Designing a minibinder against VapC32

The target is the probable ribonuclease VapC32 from Pseudomonadota: MMLVDSAIWIDHFDGRNTSLQPLLEQDGVLTHPLVITEIALGNLPQRDSTLQILQNLPHIEEASHAEALALLHSQRLDGSGIGCVDLHLLCAVKRRPGTRLWTRDRKLNKAATAMGLAGHPAAA

The starting binder is: MRRRRRRLRRMRRALYAFLPVLRYVKRQLRRQFRRRPGGGSDDDKAIEELLKRYRRAEAEVERQLEEVERQ

A model of the two together, with the target as the first chain:
Amino acid sequence: MMLVDSAIWIDHFDGRNTSLQPLLEQDGVLTHPLVITEIALGNLPQRDSTLQILQNLPHIEEASHAEALALLHSQRLDGSGIGCVDLHLLCAVKRRPGTRLWTRDRKLNKAATAMGLAGHPAAA
Amino acid sequence: MRRRRRRLRRMRRALYAFLPVLRYVKRQLRRQFRRRPGGGSDDDKAIEELLKRYRRAEAEVERQLEEVERQ
């Protein structure tokens, strides 16, 4: 299972990413309420349909704020350049065995890789 | 004239992005519904209706592009 970040979704809907579709066809995609919120803050064509679709995707279980702060401390993520949403995504993925985070943000991917949580669609 | 072709290609690209996601959601709702009957019926109908609308739109855009590109 792969948690897909907002930038990957935006690229997909803009036709700039072709790697998400095979993952969808393999039933391997999860979303997160904060990812949906980040997408919703942007300029969405077909806004109502896009949000309806995203809200009906399978959701990863969210981590608590306390769990996210504990992860920040234990992994020393202060000063790493990741944001609040990024931290919650890492925490949610860490809690779910067999799940990885797919992001194209370099700093988030670096943190995810260091924790063994980074994922990418299989190379074809 | 050429504005219509460009608009149709944009519409097709958008439909190609949405349809795989819609199909995935529909599959996942069917699986979730089997495990928890009664909880997902309204969502399943709404997603099915949206999928039908997008399939019709895709077919129509393809027909119109074939017409325009024959010229």

Every structure and outcome here is a computer prediction, and none was measured in a laboratory.

What happens when Ala17 goes to Ser and Pro20 to Arg in the binder's first helix? The pair is predicted to be strongly deleterious. In the parent, Ala17 rests against target His12 and Phe13, with a backbone hydrogen bond to His12, and Pro20 touches target Gln21. The variant has no reliable placement on the target. The long, charged arginine may fit poorly, but either mutation could be responsible.

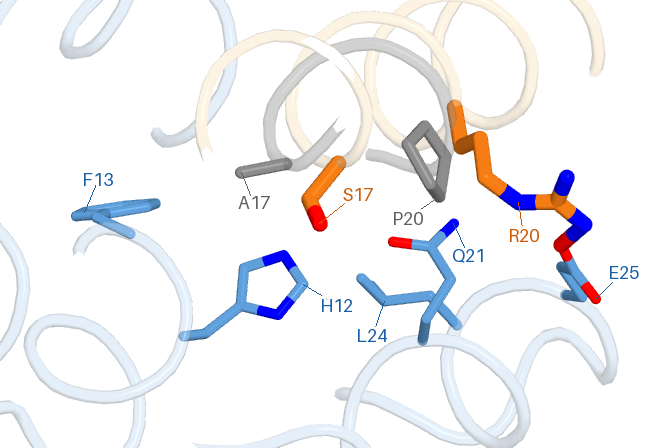
Ala17 to Ser and Pro20 to Arg near target His12, Phe13 and Gln21, with old side chains gray, new ones orange and target residues blue. The close-ups each come from a single predicted structure, whose polar contacts are dashed; the text counts only contacts that most of the models share.

How does the binder fare with Arg13 to Asn and Tyr24 to Ser, also in the first helix? It is predicted to bind more weakly. Arg13 only grazes the target, and Asn13 makes no lasting contact. Tyr24, however, lies against target Leu24, Asp27, Val29, Leu57 and Pro58 and hydrogen-bonds to the Val29 backbone. Ser24 offers just a hydrogen bond to Asp27, so losing the ring is the likelier cause.

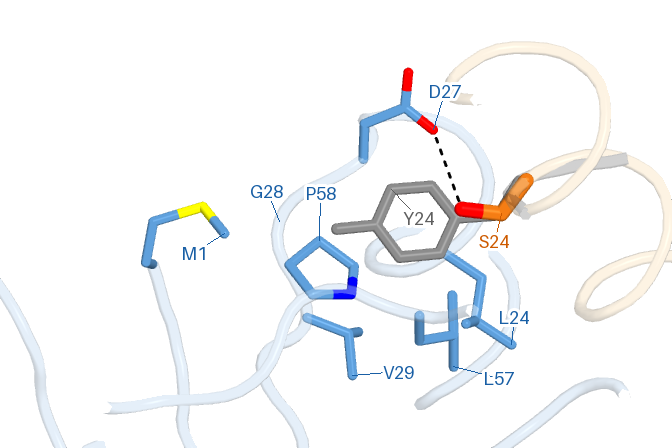
Tyr24 to Ser beside target Leu24, Asp27, Val29, Leu57 and Pro58.

What about Val21 to Ser with Leu29 to Ala, along the same helix? This variant underperforms badly in silico. The parent's Val21 nestles against target Trp9, Phe13 and Ile53, while Leu29 only brushes target Asn56. No dependable complex emerges, probably because a small polar serine is a poor partner for that hydrophobic cluster.

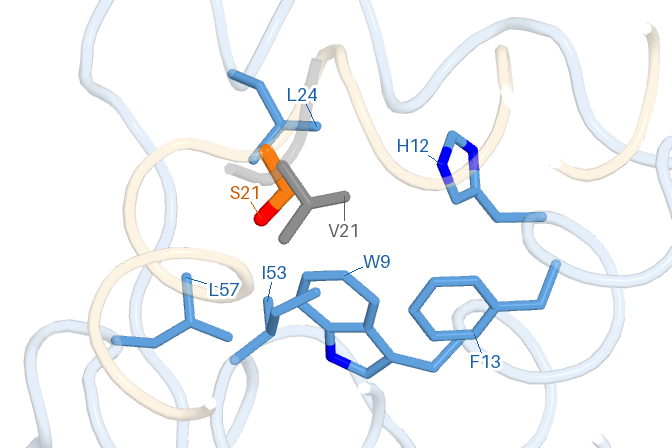
Val21 to Ser, overlaid on the parent's pose, near target Trp9, Phe13 and Ile53.

What does Val25 to Ala do by itself in the first helix? It is predicted to stabilize the complex, and this variant becomes the parent. Val25 presses on target Asn56 and Leu57, whereas Ala25 only skims them and Ile53. Elsewhere, binder Tyr24 gains a hydrogen bond to the target Asp27 backbone, and Pro20 and Tyr54 gain packing, while Phe18 and Leu50 lose some. The smaller side chain may let the helix settle more comfortably.

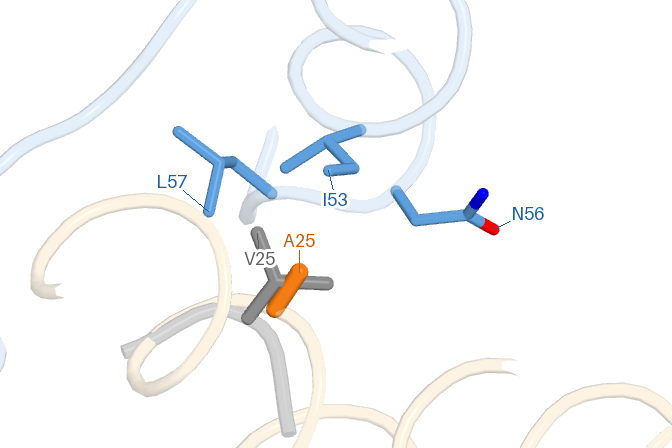
Val25 to Ala facing target Ile53, Asn56 and Leu57.

What follows from Arg31 to Phe in the first helix and Leu50 to Val in the second? The prediction is weaker binding. Arg31 forms a salt bridge with target Asp27, which the uncharged Phe31 replaces with no steady contact. Position 50 touches target Asn56 only lightly with either side chain. The lost charge pair is a plausible cause, though the mutations are not separated.

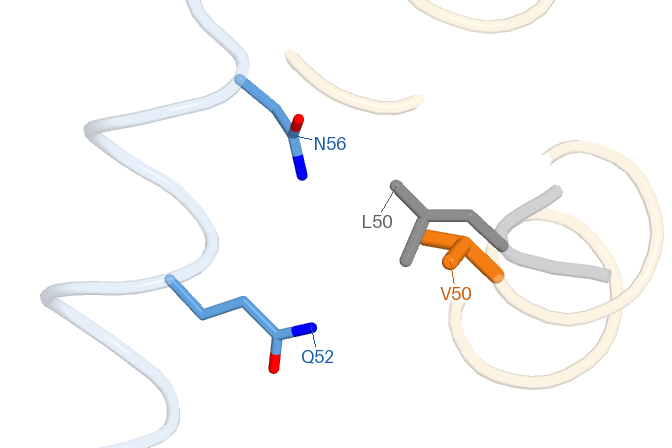
Leu50 to Val near target Gln52 and Asn56.

How do Ala17 to Gln and Pro20 to Val compare with the parent? Together they are predicted to be neutral, and neither is kept. Gln17 retains the backbone hydrogen bond to target His12 and adds bonds to His12 and the backbone of target Asn17, but leaves Phe13. Val20 covers target Gln21 and Leu24 as the proline does. Extra hydrogen bonds need not pay, perhaps because polar groups must shed water to form them.

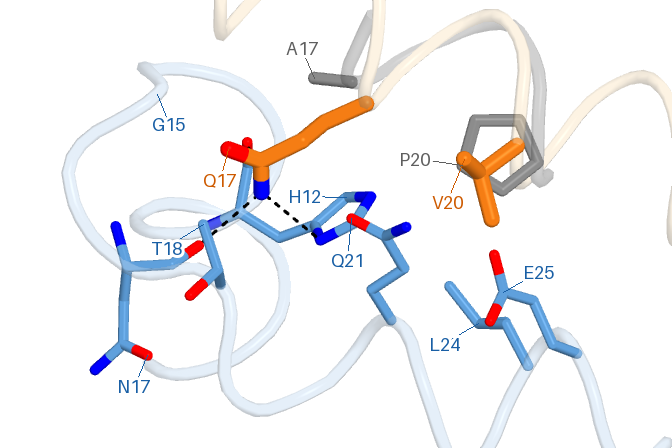
Ala17 to Gln and Pro20 to Val near target His12, Asn17, Thr18, Gln21 and Leu24.

What is the effect of Gln28 to Thr in the first helix with Tyr54 to Phe in the second? The variant outperforms in silico and takes over as the parent. Thr28 keeps the glutamine's contact with target Pro58. Phe54 gives up the tyrosine's hydrogen bond to target Asn56, but still lies on Ile53 and Asn56 and now reaches Gln52. Binder Ala25 also sits more firmly on target Ile53 and Asn56. Closer packing may explain the gain, which cannot be assigned to either mutation alone.

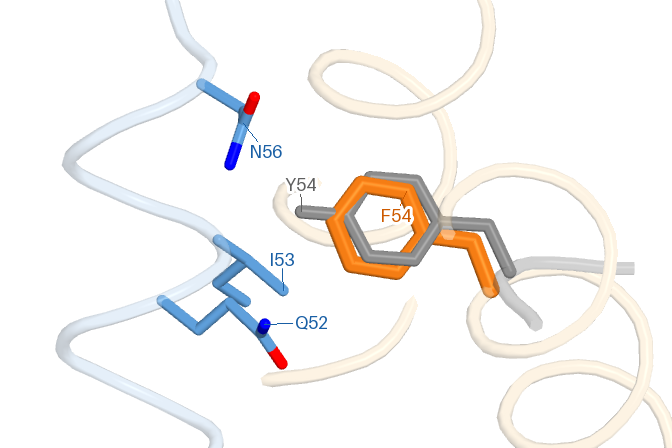
Tyr54 to Phe against target Gln52, Ile53 and Asn56.

What if Pro20 goes to Phe on its own? The mutation is predicted to destabilize the complex severely. The binder's proline sits on target Gln21 and Leu24, but Phe20 meets Trp9, Phe13, Thr50 and Ile53 in a different binding arrangement. The ring appears to displace the binder by claiming the hydrophobic surface that its Phe18 and Val21 otherwise use.

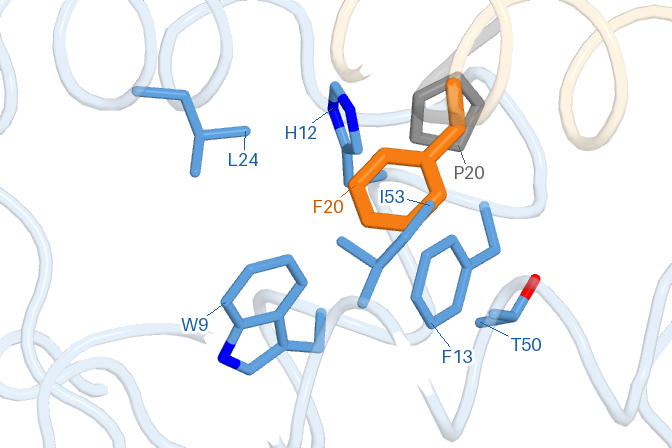
Pro20 to Phe, with the parent overlaid on the new pose, near target Trp9, Phe13, Thr50 and Ile53.

Where do Phe18 to Arg and Arg27 to Tyr, both in the first helix, leave the design? It is predicted to bind far more weakly. The parent's Phe18 covers target Ser49, Thr50 and Ile53, while Arg27 pairs with target Asp27 and hydrogen-bonds to the target Leu24 backbone. The variant cannot be placed with confidence. Putting a charge on a largely nonpolar patch and removing one from a salt bridge could each be costly.

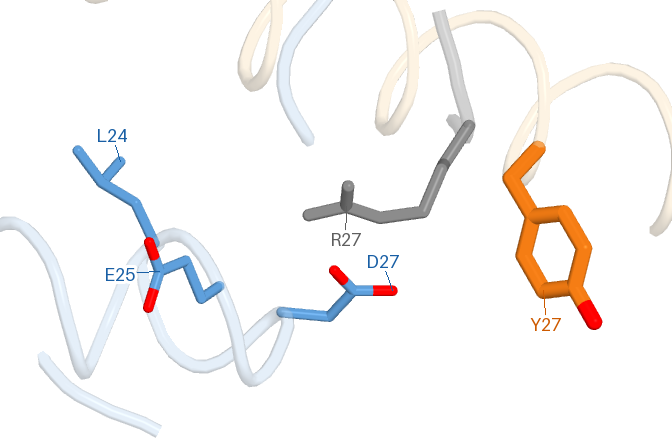
Arg27 to Tyr, overlaid on the parent's pose, near target Leu24, Glu25 and Asp27.

How do Arg31 to Leu and Phe54 to Glu play out? They are predicted to be deleterious. Leu31 loses the salt bridge to target Asp27 and finds no stable substitute. Glu54 abandons the ring's place on target Gln52, Ile53 and Asn56 and only grazes Gln46. New packing by binder Leu29, Ile47 and Leu50 apparently does not make up for these losses.

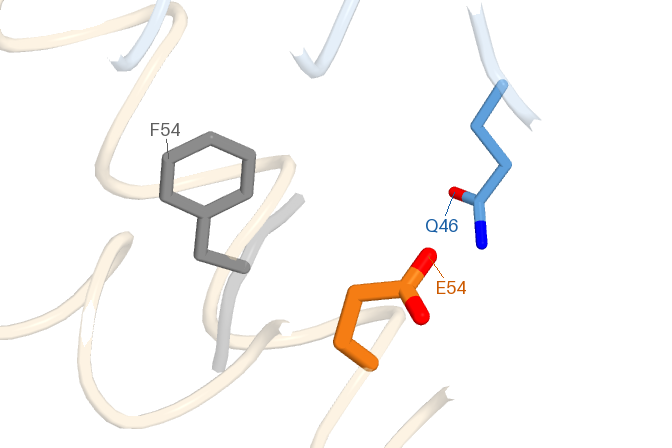
Phe54 to Glu, with the parent overlaid on the new pose, near target Gln46.

And what of Phe54 to Ile alone? The variant falls far below the parent in silico. Isoleucine is hydrophobic too, yet it holds none of the ring's contacts with target Gln52, Ile53 and Asn56, and binder Ala25 loses its packing on Ile53. The reach and flat face of a ring seem to matter here. The contacts do not explain why the drop exceeds that of the glutamate variant.

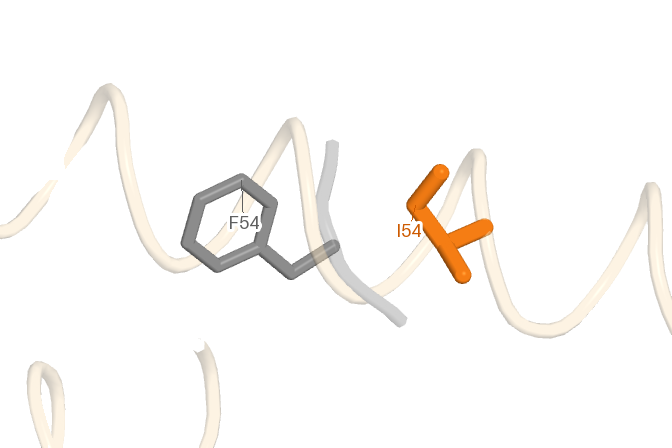
Phe54 to Ile, with the parent overlaid on the new pose and no target residue close enough to draw.

What comes of Ala17 to Asn together with Pro20 to Ala? The pair is predicted to be beneficial, and both mutations pass into the new parent. Binder Asn17 keeps the backbone bond to target His12 and, although it leaves Phe13, adds hydrogen bonds to Gln21 and to the backbones of target His12 and Asn17. Ala20 touches target Gln21 and Leu24 more lightly than proline, and binder Arg10 and Arg13 engage target Gly15. Asparagine may suit this polar edge better than the longer glutamine, and alanine favors a regular helix, but their contributions cannot be told apart.

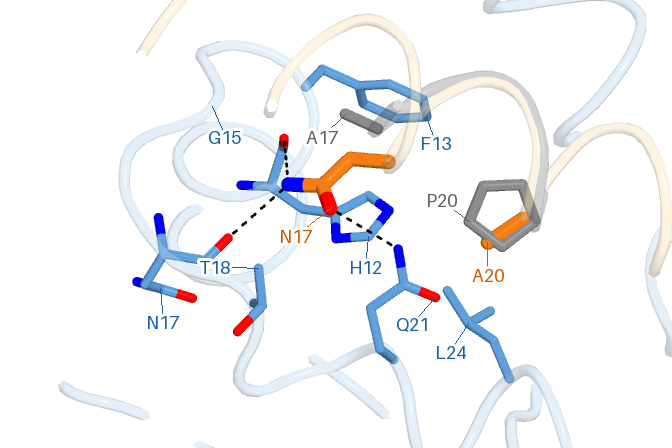
Ala17 to Asn and Pro20 to Ala near target His12, Asn17, Gln21 and Leu24.

What do Arg9 to Asp and Ala14 to Ile do, early in the first helix? Predicted binding is about the same, so the parent stays. Position 9 has no persistent target contact with either charge. Ala14 skims target Phe13, Asp14 and Gly15, and Ile14 leans on Asp14. Binder Arg10 trades its packing on Gly15 for a hydrogen bond to the Asp14 backbone.

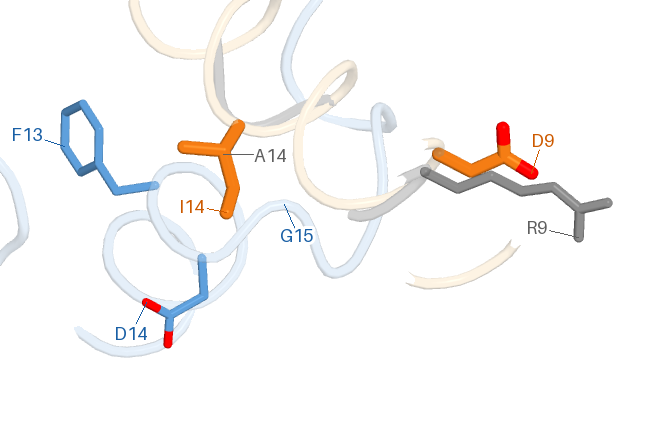
Ala14 to Ile and Arg9 to Asp, with target Phe13, Asp14 and Gly15.

What does Ala14 to Ile do without that charge reversal? It is predicted to be neutral and is not carried forward. Ile14 again rests on target Asp14, and binder Arg10 again loses Gly15. A larger hydrophobic group probably gains little against an acidic residue, and the matching outcomes suggest that the charge at position 9 matters little.

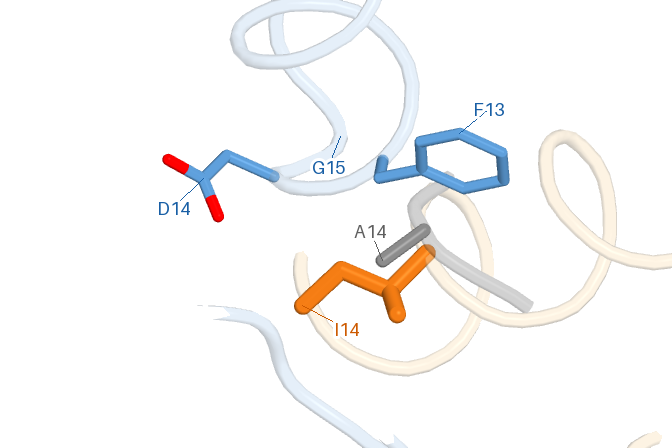
Ala14 to Ile beside target Phe13, Asp14 and Gly15.

How does the parent respond to Asn17 to Leu and Phe18 to His? A large loss of stability is predicted for the complex. Leu17 keeps the backbone bond to target His12 and touches Gly15, Thr18 and Gln21, but its side chain cannot hydrogen-bond. His18 only brushes target Phe13, Thr50 and Ile53, which the phenylalanine covers well. Since earlier parents manage with alanine at 17, the more polar ring at 18 may be the larger problem, though this is not isolated.

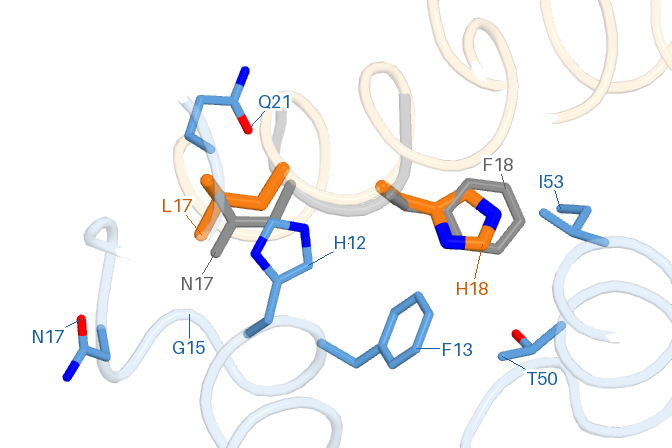
Asn17 to Leu and Phe18 to His near target His12, Phe13, Gln21, Thr50 and Ile53.

What happens with Val21 to Ala alone? Much weaker binding is predicted. The binder's valine fills the space among target Trp9, Phe13, Leu24 and Ile53, and with alanine no trustworthy pose is found. Together with the serine variant, this suggests that the site needs enough nonpolar bulk to fill it.

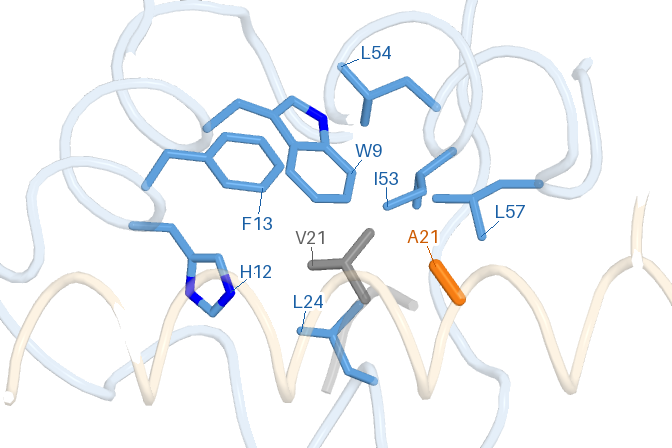
Val21 to Ala, overlaid on the parent's pose, near target Trp9, Phe13, Leu24 and Ile53.

The best design overall carries Ala17 to Asn, Pro20 to Ala, Val25 to Ala, Gln28 to Thr and Tyr54 to Phe. It far outperforms the starting binder in silico, and its interface is predicted with confidence.

Its sequence is: MRRRRRRLRRMRRALYNFLAVLRYAKRTLRRQFRRRPGGGSDDDKAIEELLKRFRRAEAEVERQLEEVERQ

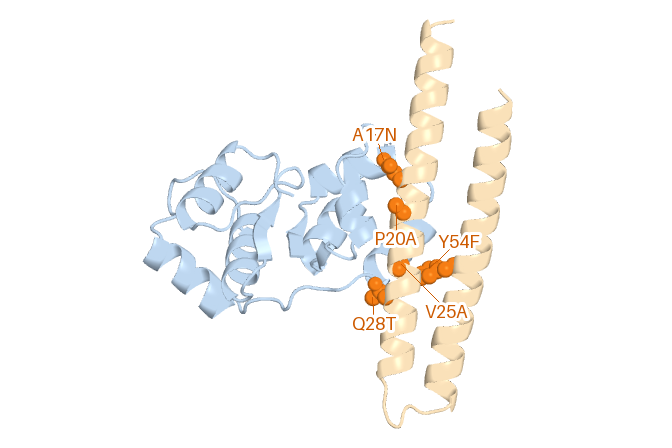
The final complex, with the target pale blue, the binder pale orange and the side chains that differ from the start as orange spheres.

For this target, the predictions favor a helix laid across the hydrophobic surface around Trp9, Phe13, Leu24 and Ile53. Binder Val21 fills its center, Phe18 covers target Phe13, Thr50 and Ile53, and Tyr24 stretches toward target Val29, Leu57 and Pro58, with Thr28 alongside. From the second helix, an aromatic ring at 54 lies over target Gln52, Ile53 and Asn56. Small side chains are favored at binder positions 20 and 25. At the polar edges, the best design uses Asn17 to hydrogen-bond around target His12 and Gln21, and Arg27 and Arg31 to pair with target Asp27, while binder positions 9 and 14 appear tolerant.

The predictions argue most directly against shrinking the binder's Val21, placing a bulky ring at 20 or giving up the ring at 54. Evidence from paired mutations also discourages polar or charged replacements for Phe18, trimming Tyr24 and removing the arginines that face target Asp27.